# Side-chain replacements in a nanobody against bacterial acylphosphatase

Target, a bacterial acylphosphatase: MERLAVRFTGLVQGVGFRMTAQAVAKDLRLTGWVRNEADGSVLMHVQGPPEVLARCLEQIPRKTFGRVDNAQSSPLPVERDETGFEIRH

Starting nanobody: QVQLVESGGGLVQAGGSLRLSCAASGAPLILLTMTWFRQAPGKEREFVAAVALGFGKPTYLPSVKGRFTISRDNAKNTVYLQMSSLKPEDTAVYYCGGSRNWGAVGESSPDYWGQGTQVTVSS

The site spans a target helix, from Pro50 to Glu58, and neighbouring strands carrying Glu2, Leu4 and Asp69 to Pro75. The nanobody's CDR1 meets the start of the helix, CDR2 lies farther along it, and CDR3 forms backbone hydrogen bonds with target Ala71 and Ser73. Residues are numbered sequentially along each chain, without an antibody numbering scheme.

All structures are computed, and each change in binding reflects a model's assessment of the interface rather than a measurement. Every candidate is built from and compared with the template, the best design so far.

## Pro28Leu/Gly54Asp/Gly103His

Pro28Leu/Gly54Asp/Gly103His ranks far worse than the starting template. Pro28 in CDR1 originally rests against target Glu2 and Pro50, while Gly54 grazes target Ala54 and Glu58, and Gly103 grazes target Asp69. The candidate has no reliable placement, so its contacts are unknown. Charge repulsion between Asp54 and target Glu58 is one possible cause.

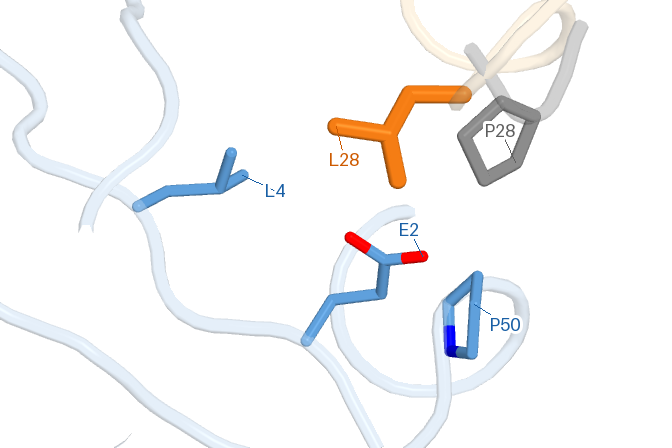
Pro28Leu near target Glu2, Leu4 and Pro50, with the old side chain gray, the new one orange and target residues blue. Each close-up shows one of several predicted models, with close polar atoms joined by dashes; a bond that most other predictions lack is treated as absent in the text.

## Trp102Tyr/Gly103Asn

With Trp102Tyr/Gly103Asn in CDR3, predicted affinity increases. Tyr102 keeps tryptophan's contacts with target Leu57 and Ala71, including the backbone hydrogen bond, and adds a hydrogen bond to target Ser73, although Arg100 loses one to that serine. Asn103 lies against target Asp69 and Asn70, where glycine offered little. Either replacement may supply the gain, and both enter the template.

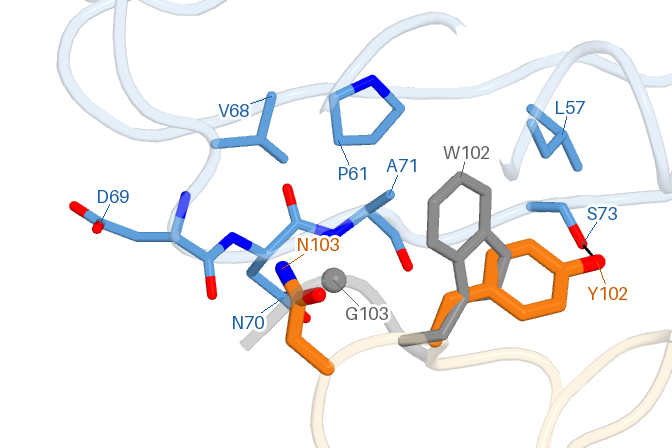
Trp102Tyr/Gly103Asn beside target Leu57, Asp69, Asn70, Ala71 and Ser73.

## Leu53Arg/Asn101Tyr/Tyr102Asp

Leu53Arg/Asn101Tyr/Tyr102Asp is predicted to diminish binding sharply, and no dependable pose emerges. In the template, both Leu53 of CDR2 and Tyr102 touch target Leu57, while Asn101 hydrogen-bonds to target Asn70. Placing two charges beside a hydrophobic leucine is plausibly costly.

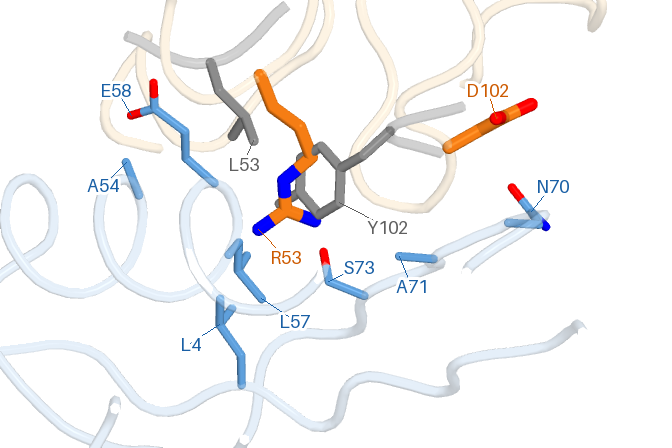
Leu53Arg and Tyr102Asp, overlaid on the template's pose, near target Ala54, Leu57, Ala71 and Ser73.

## Ile30Leu/Arg100Tyr/Tyr102Ala

The candidate carrying Ile30Leu/Arg100Tyr/Tyr102Ala ranks much worse. Tyr100 reaches target Leu4 in addition to arginine's partners, Ser73 and Pro75. However, Ala102 keeps only its hold on target Ala71, giving up Leu57 and Ser73, and Leu30 loses isoleucine's contact with target Pro50. Pro28 and Leu31 also shed contacts. Removing the ring at 102 probably leaves a gap that these other side chains cannot fill.

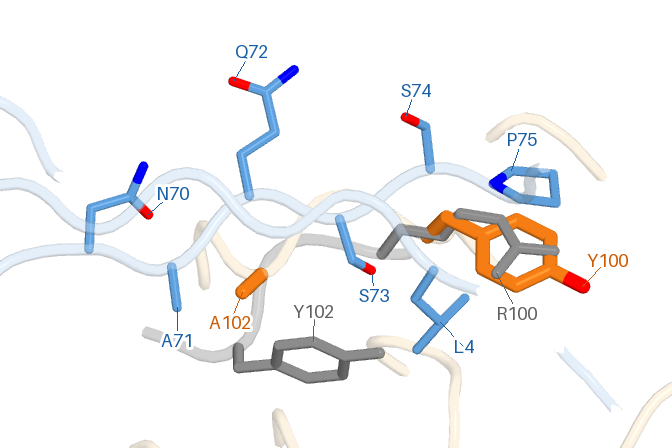
Arg100Tyr and Tyr102Ala with target Leu4, Ala71, Ser73 and Pro75.

## Leu31Ala/Asn101Tyr

Leu31Ala/Asn101Tyr is predicted to destabilize the complex severely. The template's Leu31 fits among target Leu4, Pro50, Leu53 and Ala54, a nonpolar patch that alanine is probably too short to cover. Tyrosine may also disrupt the hydrogen bond from position 101 to target Asn70, but the pose is too uncertain to tell.

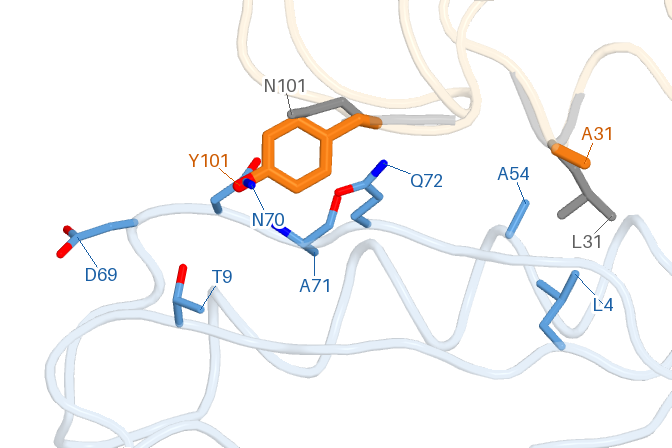
Leu31Ala/Asn101Tyr, superimposed on the template's pose, near target Leu4, Ala54, Asn70 and Gln72.

## Pro28Glu/Leu31Phe

For Pro28Glu/Leu31Phe, predicted affinity decreases steeply, with no trustworthy docking. Glutamate replaces a rigid proline with a negative charge near target Glu2, and phenylalanine may crowd the patch that Leu31 occupies. The two effects cannot be separated.

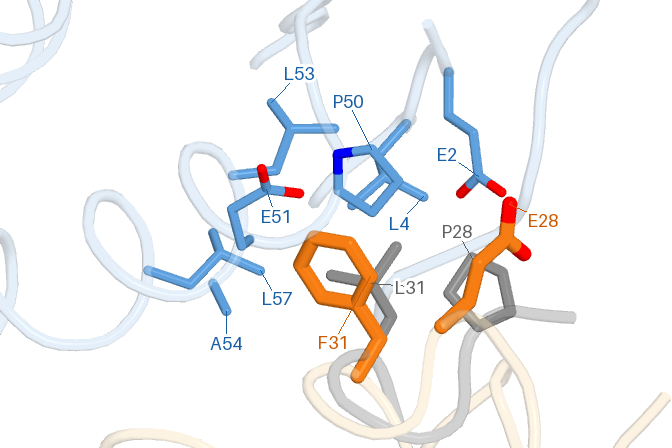
Pro28Glu/Leu31Phe near target Glu2, Leu4, Pro50 and Leu53.

## Arg100Ala/Tyr102Leu/Asn103Tyr

Arg100Ala/Tyr102Leu/Asn103Tyr ranks worse. Ala100 retains backbone bonding to target Ser73 but loses Pro75, and Leu102 preserves tyrosine's main packing without its hydrogen bond to Ser73. Tyr103 leaves target Asp69 and Asn70 for Phe8, Leu57, Pro61, Val68 and Ala71, also hydrogen-bonding to the Leu57 backbone. This broad new contact apparently fails to offset the losses.

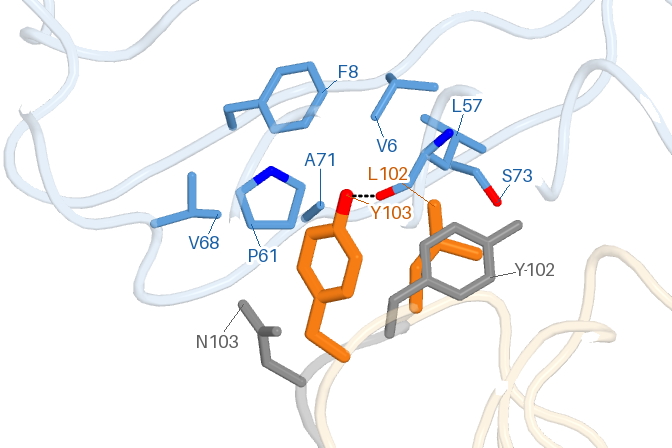
Tyr102Leu and Asn103Tyr among target Phe8, Leu57, Pro61, Val68 and Ala71.

## Leu31Ala/Leu53Asn

Combining Leu31Ala with Leu53Asn is predicted to diminish binding greatly and leaves the nanobody's position uncertain. Both leucines touch target Ala54 in the template. Shortening one and making the other polar likely weakens the hydrophobic cover over the helix.

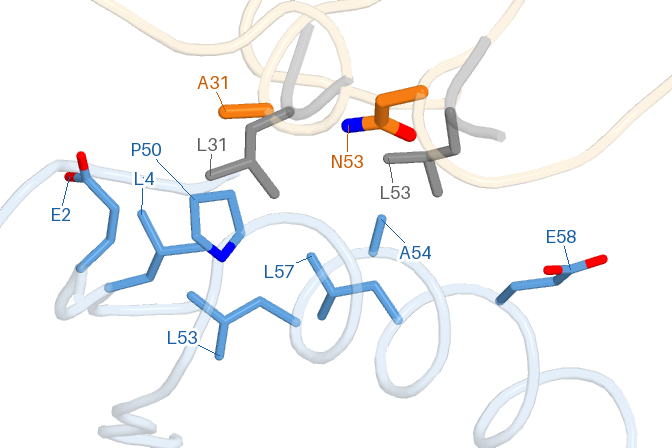
Leu31Ala/Leu53Asn, placed in the template's pose, beside target Leu4, Pro50, Ala54 and Leu57.

## Phe55Leu/Arg100Tyr/Tyr102Leu

With Phe55Leu/Arg100Tyr/Tyr102Leu, predicted affinity decreases. Tyr100 again reaches target Leu4, but Leu102 loses target Ser73, and Leu55 in CDR2 no longer holds phenylalanine's contact with target Glu58. The decline is smaller than with Ala102, perhaps because leucine still reaches target Leu57, though the accompanying replacements differ.

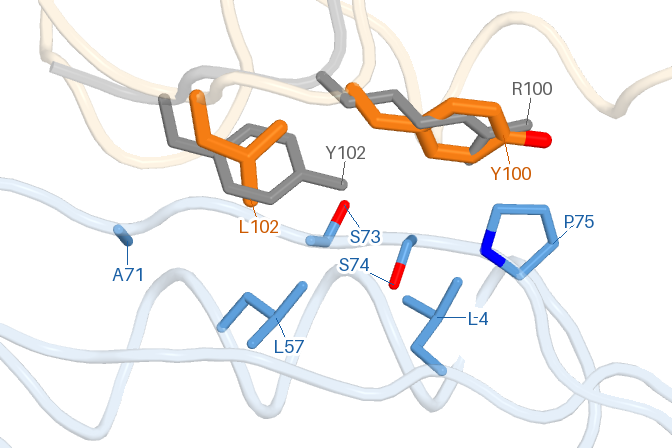
Arg100Tyr and Tyr102Leu against target Leu4, Leu57, Ser73 and Pro75.

## Arg100Thr/Asn101Tyr

Arg100Thr/Asn101Tyr ranks far worse and yields no credible pose. Threonine may be too short to reach target Pro75 as arginine does, and tyrosine displaces the amide that bonds to target Asn70. All three candidates with Tyr101 fare badly, but each carries other replacements.

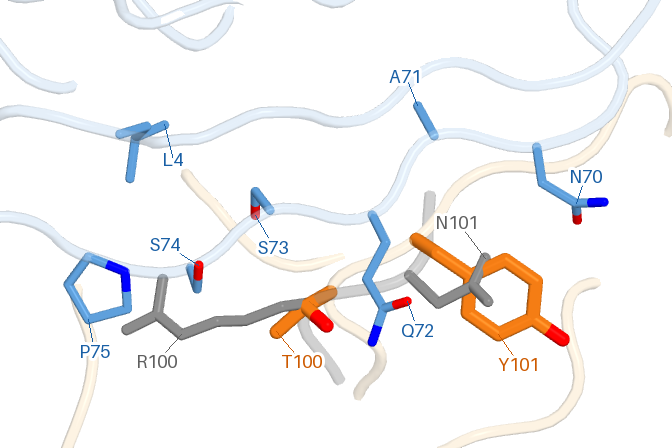
Arg100Thr/Asn101Tyr along target Asn70, Gln72, Ser73 and Pro75.

## Ile30Phe/Leu53Val/Asn103Ala

The replacements Ile30Phe/Leu53Val/Asn103Ala are predicted to destabilize the complex markedly, and their contacts cannot be assigned. Ile30 normally sits against target Pro50, Glu51 and Ala54. Phe30 and Val53 remain hydrophobic, so shape may matter along the helix, although Ala103 also removes the amide beside target Asp69 and Asn70.

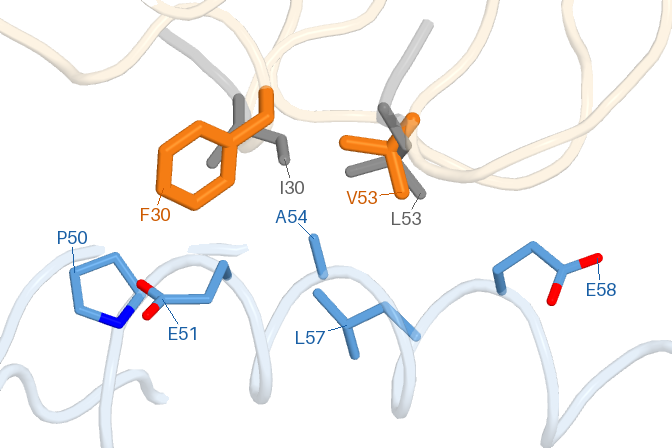
Ile30Phe and Leu53Val beside target Pro50, Glu51, Ala54 and Leu57.

## Pro28Leu/Asn103Ser

Pro28Leu/Asn103Ser ranks much worse, without a well-defined complex. Proline's ring may hold CDR1 in shape against target Glu2 and Pro50, while serine has less reach than asparagine toward target Asp69 and Asn70. Either change could be responsible.

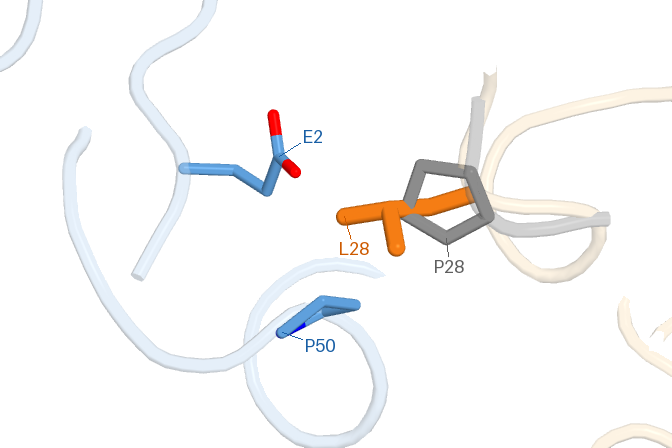
Pro28Leu, overlaid on the template's pose, next to target Glu2 and Pro50.

## Phe55Leu/Tyr102His

Under Phe55Leu/Tyr102His, predicted affinity decreases substantially and the pose becomes unreliable. The pair removes the ring touching target Glu58 and sets a smaller, more polar ring by target Leu57. Histidine may also fall short of tyrosine's hydrogen bond to target Ser73.

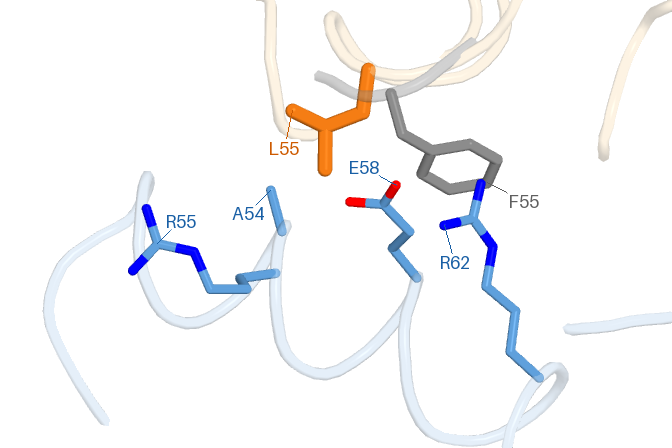
Phe55Leu, superimposed on the template's pose, near target Arg55, Glu58 and Arg62.

## Leu29Ile/Ala52Ser/Arg100Trp

Leu29Ile/Ala52Ser/Arg100Trp is predicted to boost binding. Trp100 preserves arginine's backbone hydrogen bond to target Ser73 and its contact with Pro75, while extending to target Leu4. A broad indole suits these nonpolar neighbours. Positions 29 and 52 make no persistent target contact before or after, so tryptophan is the likeliest contributor, though indirect effects remain possible. All three join the template.

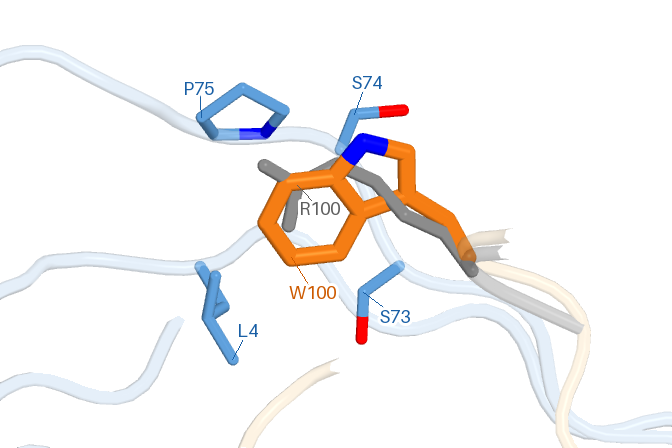
Arg100Trp against target Leu4, Ser73 and Pro75.

## Pro28Gln/Gly56Ala/Asn101Gln

Pro28Gln/Gly56Ala/Asn101Gln ranks about level with the template, which is retained. Gln28 keeps target Pro50 but loses Glu2, and Ala56 drops glycine's faint contact with target Glu58. Gln101 trades the hydrogen bond to target Asn70 for contact with Gln72, and Asn103 loses a hydrogen bond it now makes in the template to the target Ala71 backbone. The contacts do not explain why these losses cost so little, but neither Pro28 nor Asn101 appears indispensable.

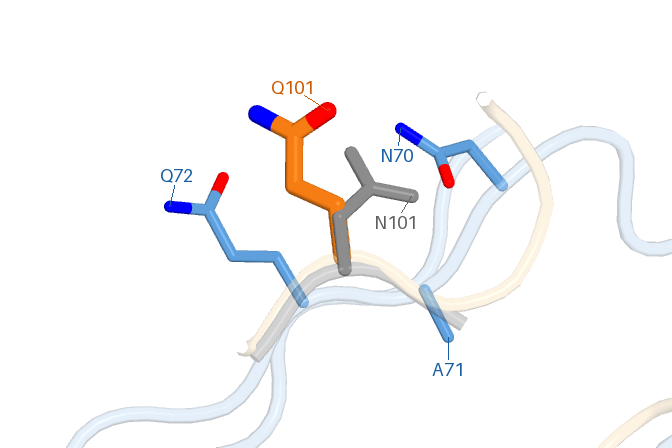
Asn101Gln beside target Asn70, Ala71 and Gln72.

## Trp100Arg/Tyr102Trp

Trp100Arg/Tyr102Trp, which restores two starting residues, ranks far worse. Arg100 gives up target Leu4. Trp102 gains target Phe8 but loses Gln72 and Ser73, including the hydrogen bond to the serine, and Asn103 loses its bond to target Ala71. The reversal supports the pairing of Trp100 with Tyr102 without apportioning credit.

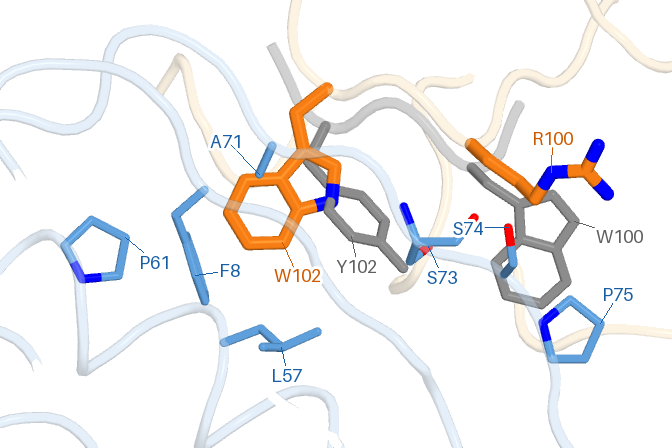
Trp100Arg/Tyr102Trp near target Phe8, Leu57, Ala71, Ser73 and Pro75.

## The resulting nanobody

The best design carries Leu29Ile/Ala52Ser/Arg100Trp/Trp102Tyr/Gly103Asn. It ranks far better than the starting nanobody, and its interface is predicted with confidence.

Final sequence: QVQLVESGGGLVQAGGSLRLSCAASGAPIILLTMTWFRQAPGKEREFVAAVSLGFGKPTYLPSVKGRFTISRDNAKNTVYLQMSSLKPEDTAVYYCGGSWNYNAVGESSPDYWGQGTQVTVSS

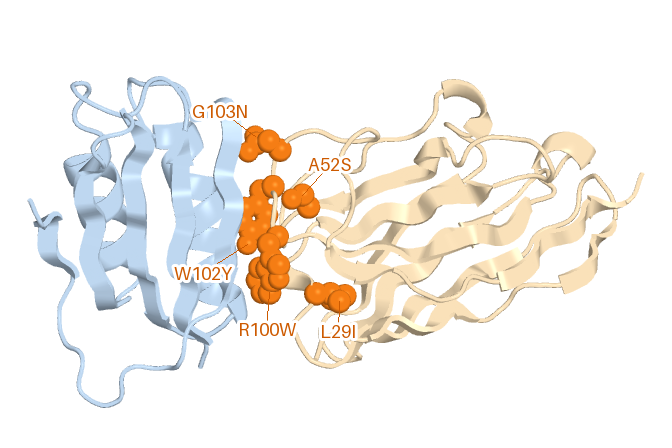
The final complex, with the target pale blue, the nanobody pale orange and side chains that differ from the start as orange spheres.

## What this target wants from a binder

The predictions favor a CDR3 that pairs its backbone with target Ala71 and Ser73 and presents two aromatic side chains. Tryptophan at 100 covers target Leu4 and Pro75, while tyrosine at 102 combines packing against target Leu57 with a hydrogen bond to Ser73. Amides suit the polar stretch from target Asp69 to Gln72, with asparagine at 103 and either asparagine or glutamine at 101.

Along the helix, the predictions favor keeping the nanobody's Ile30, Leu31 and Leu53 as fitted aliphatic side chains, with Phe55 against target Glu58. They disfavor candidates that shrink, enlarge or add polarity to those aliphatic residues, replace Tyr102, put tyrosine at 101, or bring acidic groups near target Glu2 and Glu58. Because every candidate combines replacements, these preferences are inferred from patterns and are not established for any single residue.